# Substitutions in a nanobody designed against a Uma2 family endonuclease

The target, a Uma2 family endonuclease from the Terrabacteria group (possibly a single domain): MFDSEPEPDIAIIRGKIRDYLHRHPGPADIGLVIEVAHASLAYDQTVKKRLYAAAKIPVYWIINLVNNQVEVYTEPTGTGRNATNQQEQIYGVNDEVRVVIDGRSLAIISAKEILP

The starting binder, a 125-residue nanobody (VHH): EVQLVESGGGLVQPGGSLRLSCAASGVSISDSRFGWFRQAPGKGREFVATHYLENGDGRTNYADSVKGRFTISRDNAGNSVYLQMNSLRAEDTAVYYCLFLTGVPGDDHFGVEYWGQGTQVTVSS

This is the structural model for those sequences.
């Protein structure tokens, strides 16, 4: 059984760039992970979802290019193989998705700008 | 849409050379910190090299294990970064990932980190 942690396609990291000139951000520094999924969709919805929840990543997005939707998973709980997200929101192409980290709204993204 | 695509990996004999490329699209590499990490089978991801600006001057940092053999560089016109790997050894066998860390415009509480998909480097007799 492989226990390697995956690296996300995009991560929103707490702090300024100069905080990371001499060290790499770790899981505790991450506020949001985004995966862009087509061929990898099943893996992103199962294995990666669990791994990020186990690492206590507070917000996890899948940009689902197969079903043309944005999946937002929050409230990670549990450990190891039992880790999961207690909240899920699904956004369609005509929806706006709010980037909220640590109670801060960083951006509002129109789903049609990131989905086909 | 932001993408980082690594290329240039392959099979090479000890003592040989490879040049890895990381082409960025959807994001400018200007004013970003960028670098290379690698992951050997059964190990965690290991720092290899980074390039950043300090007071407007380009700075580089290398892991001790690659210092003197690897050189990180950038091509702003092609929006690409490179890792020149010389004098390769068996222990350099790994998947190599490029990454970029940039700021969030208008918000100094967060940065954005982008990772590539990785390219395999195998050093074997």
């Amino acid at each position: 059984m492989f226990d390697s942690e995956p690296e996300p396609d995009i991560a929103i990291i707490r702090g300024k760039i100069r905080d990371y000139l001499h060290r790499h951000p770790g899981p505790a520094d991450i506020g949001l992970v985004i995966e862009v999924a087509h061929a990898s969709l099943a893996y992103d919805q199962t294995v990666k979802k669990r791994l990020y929840a186990a690492a206590k990543i507070p917000v996890y997005w899948i940009i689902n290019l197969v079903n043309n939707q944005v999946e937002v998973y929050t409230e990670p709980t549990g450990t190891g193989r039992n880790a999961t997200n207690q909240q899920e929101q699904i956004y369609g192409v005509n929806d706006e998705v709010r980037v909220v980290i640590d109670g801060r709204s960083l951006a509002i993204i129109s789903a049609k700008e990131i989905l086909p | 849409e932001v993408q980082l695509v690594e290329s240039g990996g392959g099979l090479v004999q000890p003592g040989g050379s490879l040049r890895l490329s990381c082409a960025a699209s959807g994001v400018s590499i200007s004013d970003s910190r960028f670098g290379w990490f690698r992951q050997a089978p059964g190990k965690g991801r290991e720092f290899v090299a980074t390039h950043y600006l300090e007071n407007g001057d380009g700075r580089t940092n290398y892991a001790d294990s690659v210092k003197g053999r690897f050189t990180i560089s950038r091509d702003n016109a092609g929006n690409s970064v490179y890792l020149q790997m010389n004098s390769l050894r068996a222990e350099d066998t790994a998947v190599y990932y490029c990454l970029f860390l940039t700021g969030v415009p208008g918000d100094d509480h967060f940065g954005v980190e982008y990772w590539g998909q990785g390219t395999q480097v195998t050093v074997s007799s």

Numbering is sequential along each chain and follows no antibody scheme. All structures and outcomes below are computed predictions, not measurements.

The site centres on a target strand, I10 to I13, followed by a stretch of loop and short helix from R14 to P25. Target I101, R104 and L106 lie alongside. In the starting model, the binder's CDR3 runs along this site, with H109, G111, E113 and framework W115 making backbone hydrogen bonds to target G15, I13, A11 and D9. Binder F110 rests on a largely hydrophobic patch, while D107 and D108 form salt bridges with target R104 and K16.

## Round 1: G111P and V112I

Binder G111 hydrogen-bonds to the backbone of target I13 and G15, and V112 lies against target I12. According to the prediction, G111P with V112I makes the binder far worse at holding the target.

The variant cannot be placed reliably. Proline restricts the backbone and isoleucine adds bulk, and either may be hard for the starting loop to accommodate.

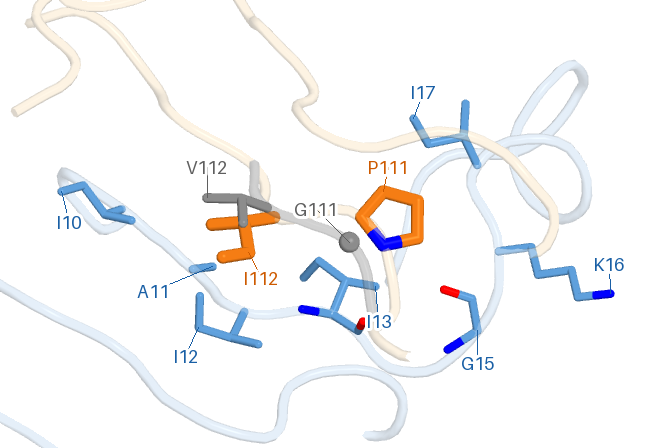
G111P and V112I overlaid on the earlier pose near target I12, I13 and G15, with old side chains gray, new ones orange and target residues blue. Throughout, dashed lines are the polar contacts of just the one model drawn; the description keeps to bonds found in a majority of the models.

## Round 2: G103I and D107Y

Binder G103 only grazes target I17, and D107 pairs with target R104. By the model's reckoning, the G103I/D107Y variant is a much weaker binder than the starting design.

No dependable binding mode emerges. Two bulky side chains could distort CDR3, but their effects cannot be separated from each other or from the loss of charge.

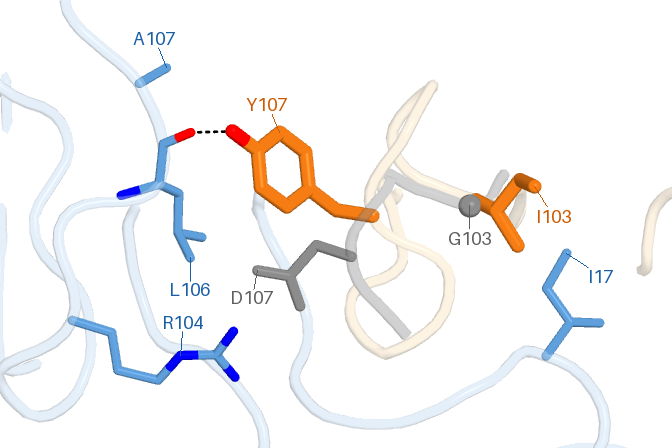
D107Y and G103I with target I17, R104, L106 and A107.

## Round 3: D108Q

Binder D108 leans on target K16 and forms a salt bridge with it. For D108Q, predicted binding shows a large regression from the starting design.

The variant's position on the target is uncertain. Glutamine is neutral and longer, so the starting loop may rely on aspartate for its charge, its shape or both.

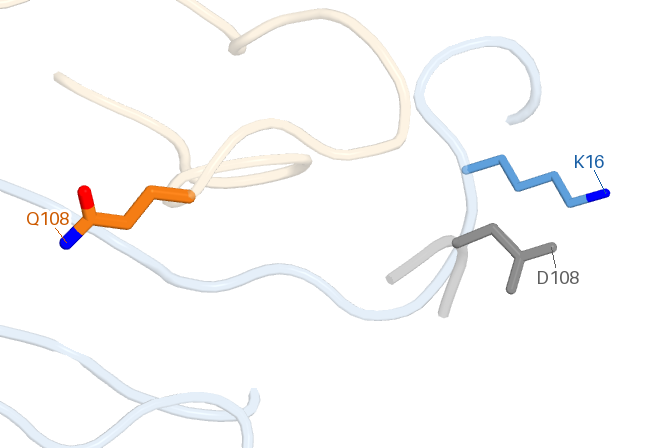
D108Q overlaid on the earlier pose beside target K16.

## Round 4: L99I, G103A and D107G

Binder L99 and G103 lightly touch target H24 and I17, respectively, and D107 pairs with target R104. Grafting L99I, G103A and D107G onto the starting design loosens its predicted grip.

The modelled complex is too uncertain to supply contacts. Removing one glycine and introducing another may change how CDR3 bends, although no single substitution can be blamed.

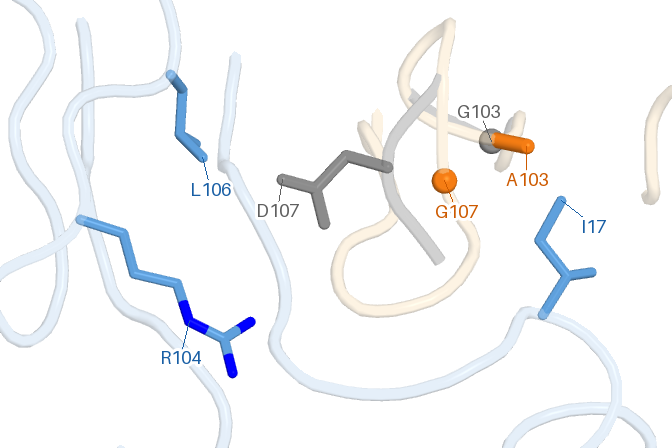
D107G and G103A with target I17, R104 and L106.

## Round 5: G103L and D108S

Binder G103 sits at the edge of target I17, and D108 engages target K16. The computed verdict on G103L with D108S is a large loss.

The binder finds no convincing placement. Round 3 suggests that replacing D108 could be enough. Each of the three G103 replacements has come with other changes, so the role of that glycine is unresolved.

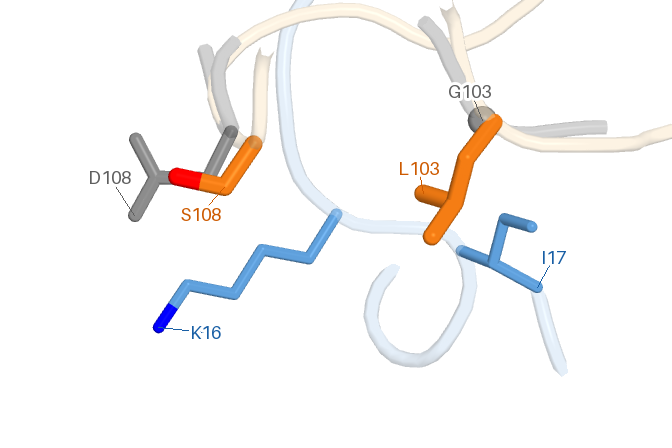
D108S and G103L with target K16 and I17.

## Round 6: T102G

Binder T102 makes only marginal contact with target I17. T102G is best read as a severe downgrade to predicted binding.

The variant has no trustworthy pose, and so slight a contact does not explain the result. A second glycine beside G103 may leave this version of CDR3 too flexible.

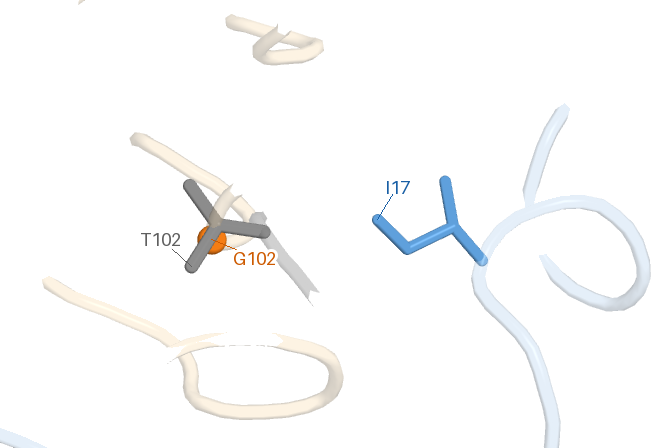
T102G overlaid on the earlier pose near target I17.

## Round 7: V104F

Binder V104, in CDR3, has no consistent contact with the target. According to the prediction, V104F makes the binder better at holding the target, and it is carried forward.

F104 reaches target I12 and L106, probably because its ring spans a gap to hydrophobic surface that valine cannot. Binder L101 also gains contact with target I17. The improvement comes even though binder H109 lets go of target R104 and D108 keeps only its salt bridge to target K16.

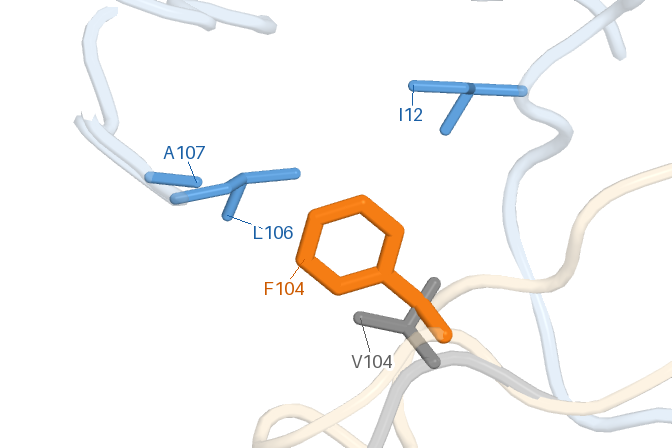
V104F with target I12, L106 and A107.

## Round 8: F110Y and G111P

Binder F110 nestles among target I12, R14, I101, R104 and L106, and G111 bonds to the backbone of target I13. By the model's reckoning, the F110Y/G111P variant is a far weaker binder than the best design so far.

Its contacts cannot be assigned with confidence. This pair alone does not distinguish the effect of the added hydroxyl from that of the stiffened backbone.

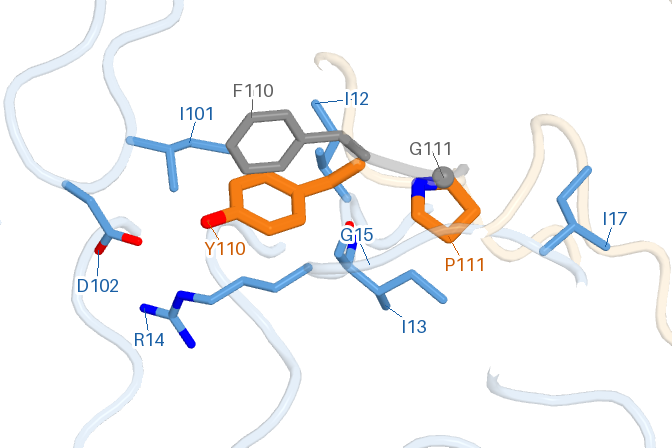
F110Y and G111P overlaid on the earlier pose near target I12, I13, R14 and I101.

## Round 9: F110Y

F110Y alone adds a hydroxyl to the binder ring that covers the target patch around I12 and L106. Predicted binding shows essentially no change from the best design so far, which is retained.

Y110 keeps target R14, I101 and L106 but loses I12 and R104, and binder E113 slips off target P25. The patch appears to accept either ring, which points to proline as the problem in round 8.

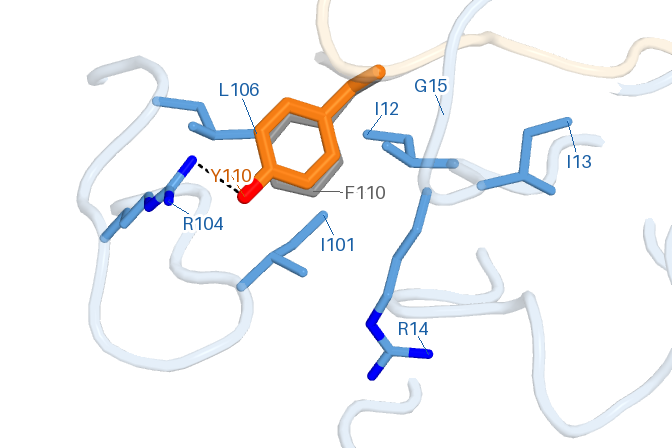
F110Y with target I12, R14, I101, R104 and L106.

## Round 10: G111P

G111P alone replaces the binder glycine whose backbone bonds to target I13. Grafting it onto the best design so far greatly loosens the modelled grip.

No reliable complex results. Glycine permits backbone angles that proline cannot adopt, and with its present neighbours the loop may need that freedom.

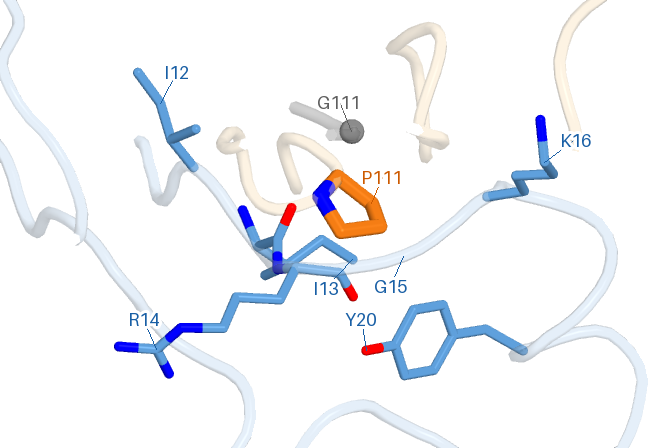
G111P overlaid on the earlier pose near target I13, R14, G15 and K16.

## Round 11: F110L and E113Q

Binder F110 covers the patch around target I12 and L106. Binder E113 bonds to the backbone of target A11, hydrogen-bonds to H24 and rests against H24 and P25. The computed verdict on F110L with E113Q is roughly neutral, and the pair is not kept.

L110 retains only target L106, and Q113 only the backbone bond, while binder L99 settles against target H24. Neither the ring at 110 nor the charge at 113 seems essential, though the substitutions could offset each other.

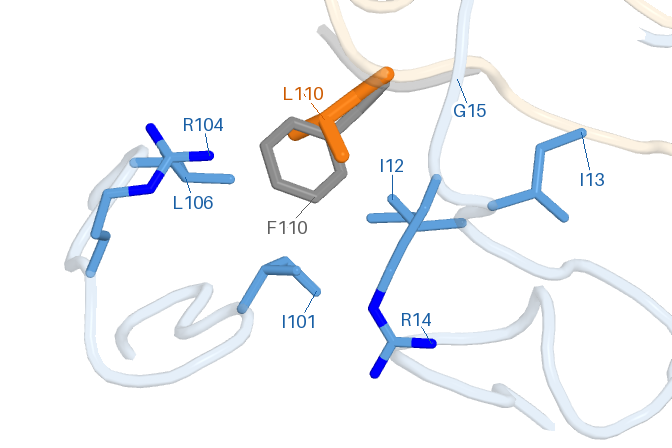
F110L with target I12, R14, I101, R104 and L106.

## Round 12: L101I, H109N, F110Y and E113S

Binder L101 touches target I13, I17 and Y20, and H109 bonds to the backbone of target G15. Binder F110 occupies the hydrophobic patch, and E113 meets target A11, H24 and P25. Together, L101I, H109N, F110Y and E113S amount to an upgrade in predicted binding, and all four are carried forward.

Binder I101 adds target P25 to its contacts. N109 and S113 preserve their backbone bonds, with S113 trading target H24 and P25 for I13. Y110 holds the patch except for target R104. Elsewhere, binder R33 engages target L21, and L99 meets target H24.

Since F110Y alone is neutral, the gain probably involves the other substitutions. A β-branched residue at 101 and a small one at 113 may fit better around target I13 and P25, but neither is tested alone.

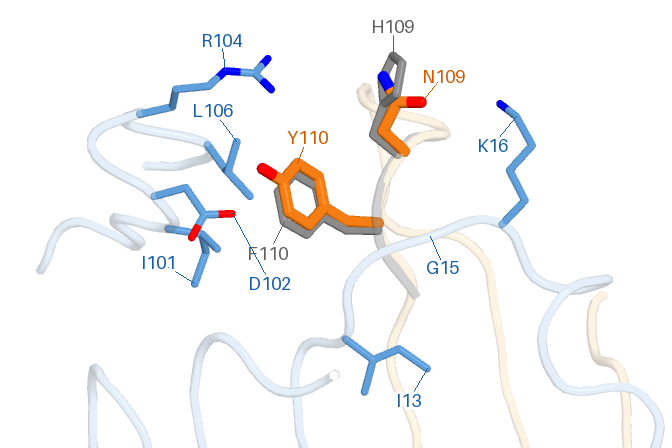
F110Y and H109N with target G15, K16, I101, R104 and L106.

## Round 13: Y52E, I101F, D108N and Y110S

Binder Y52, in CDR2, lies on target L21, and binder I101 contacts target I13, I17, Y20 and P25. Binder D108 pairs with target K16, while Y110 covers target I12, R14, I101 and L106. By the model's reckoning, the Y52E/I101F/D108N/Y110S variant binds far more weakly than the best design so far.

The model gives no credible arrangement. Plausible causes include a charge beside target L21, crowding at binder position 101, the loss of aspartate at 108 and a serine too small to cover the patch.

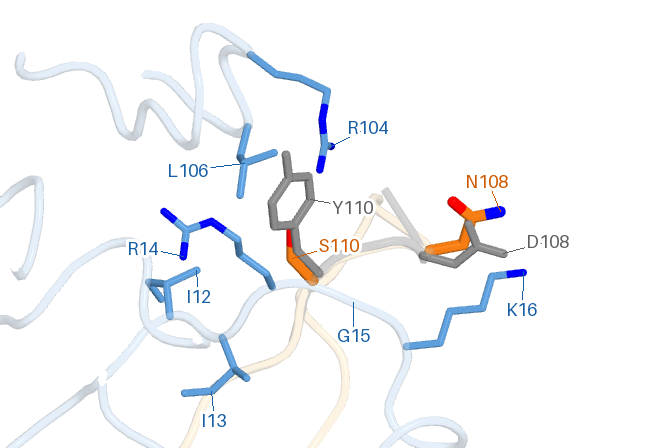
Y110S and D108N with target I12, R14, K16 and L106.

## Round 14: Y110D and S113P

Binder Y110 lies on the hydrophobic patch, while S113 bonds to the backbone of target A11 and touches I13. For Y110D with S113P, the prediction is a steep regression from the best design so far.

The binding mode is unresolved. Aspartate would put a charge against nonpolar side chains, and proline lacks the amide hydrogen that strand pairing may require here. Either could account for the loss.

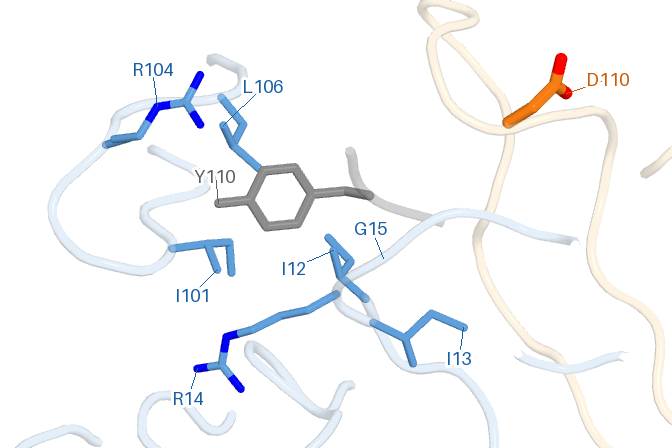
Y110D overlaid on the earlier pose near target I12, R14, I101 and L106.

## Round 15: I29P, T102G and D107N

Binder I29, in CDR1, has no stable target contact, T102 skims target I17, and D107 forms a salt bridge with target R104. Grafting I29P, T102G and D107N onto the best design so far improves its predicted grip, and all three are kept.

N107 gives up the salt bridge and just brushes target L106, while P29 and G102 add no contacts. Binder N109 gains a hydrogen bond to target K16. Binder R33 shifts a hydrogen bond from the backbone of target L21 to that of R23 and stops resting on Y20, and binder I101 loses target I13.

These contacts do not clearly explain the gain, which may reflect a change in loop shape. T102G is strongly unfavorable alone in round 6, so its effect appears to depend on the surrounding sequence.

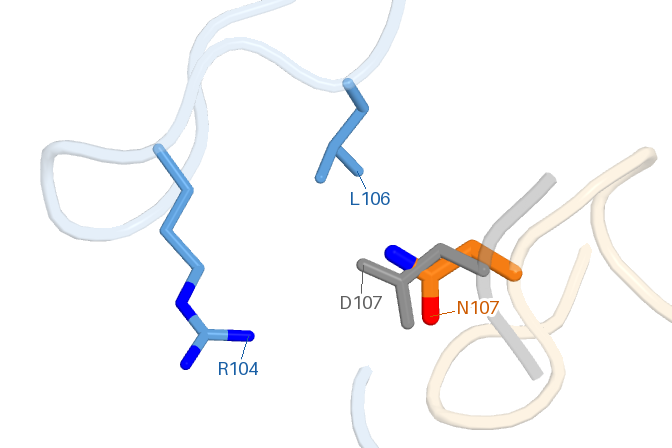
D107N with target R104 and L106.

## Round 16: D31W and G102L

Binder D31, in CDR1, and G102 both lie at the fringe of target I17. The computed verdict on D31W with G102L is a loss, and neither is kept.

Despite their size, W31 and L102 still only graze target I17. Binder R33 moves against I17 and returns its hydrogen bond from target R23 to L21, while binder F37 meets R23. The added bulk seems to rearrange neighbours without burying much surface of its own.

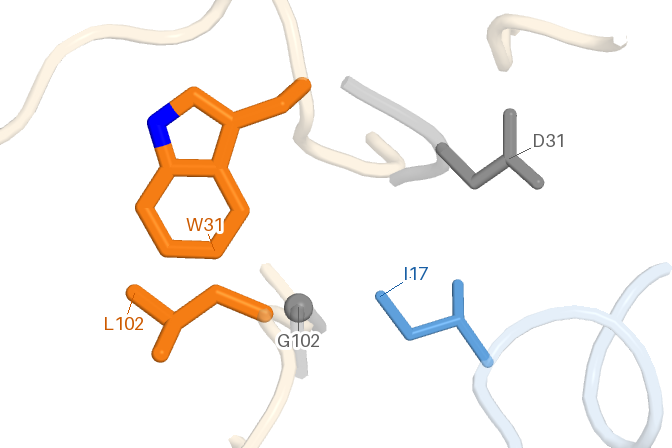
G102L and D31W with target I17.

## Round 17: R33A and G111P

Binder R33, in CDR1, hydrogen-bonds to the backbone of target Y20 and R23, and G111 to that of target I13. According to the prediction, R33A with G111P makes the binder better at holding the target, and both are adopted.

P111 keeps the bond to target I13, presumably through its carbonyl, and fits against I13, G15, K16 and I17. A33 only brushes target I17 and L21, but binder F37 now contacts target R23, F47 contacts H22, and T50 bonds to the backbone of L21. Binder I101 loses target P25, and D108 loses its salt bridge.

Removing the long arginine may let the nanobody sit closer, in a position that suits proline. However, R33A is not tested alone, and the substitutions from rounds 12 and 15 could also explain why proline is now accepted.

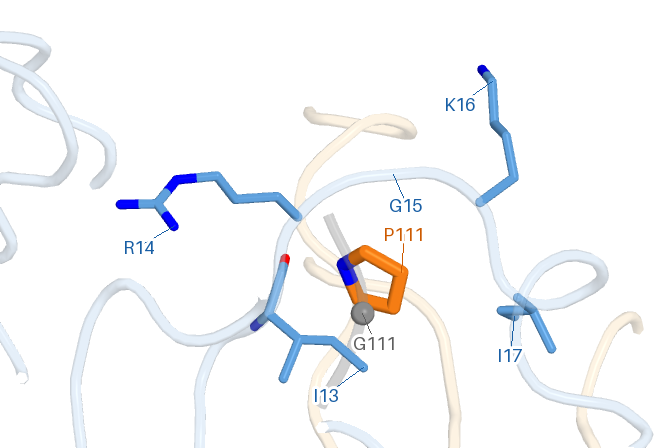
G111P with target I13, R14, G15, K16 and I17.

## The resulting design and the target's preferences

The best design overall carries I29P, R33A, L101I, T102G, V104F, D107N, H109N, F110Y, G111P and E113S, and is predicted to bind far better than the start, with a confidently modelled interface.

Its sequence: EVQLVESGGGLVQPGGSLRLSCAASGVSPSDSAFGWFRQAPGKGREFVATHYLENGDGRTNYADSVKGRFTISRDNAGNSVYLQMNSLRAEDTAVYYCLFIGGFPGNDNYPVSYWGQGTQVTVSS

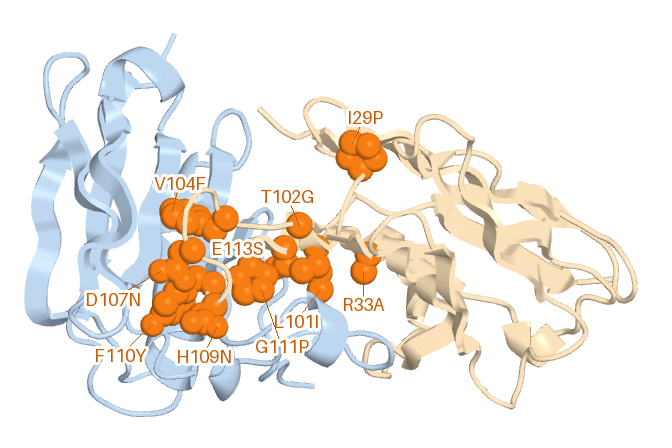
The whole final complex, with the target pale blue, the binder pale orange and side chains that differ from the start as orange spheres.

The predictions favor a binder that pairs its backbone with target D9, A11, I13 and G15, using positions 115, 113, 111 and 109. Around this pairing they favor hydrophobic cover: phenylalanine at 104 against target I12 and L106, the only gain traced to a single substitution; a ring, or possibly leucine, at 110; and an aliphatic residue at 101 against target I13, I17 and Y20. Binder F37, F47, T50 and Y52 extend the modelled interface over target L21 to H24, and E54 pairs with target R18.

The starting CDR3 salt bridges are absent from the final model, yet every variant replacing binder D108 fares far worse, so aspartate remains the safer choice there. On the evidence of combined substitutions only, the predictions also disfavor small polar or charged residues at 110, proline at 113, replacement of G103, and bulk at 31 and 102. Glycine at 102 and proline at 111 are favored only alongside other changes, and are best avoided as isolated substitutions in a loop resembling the starting one.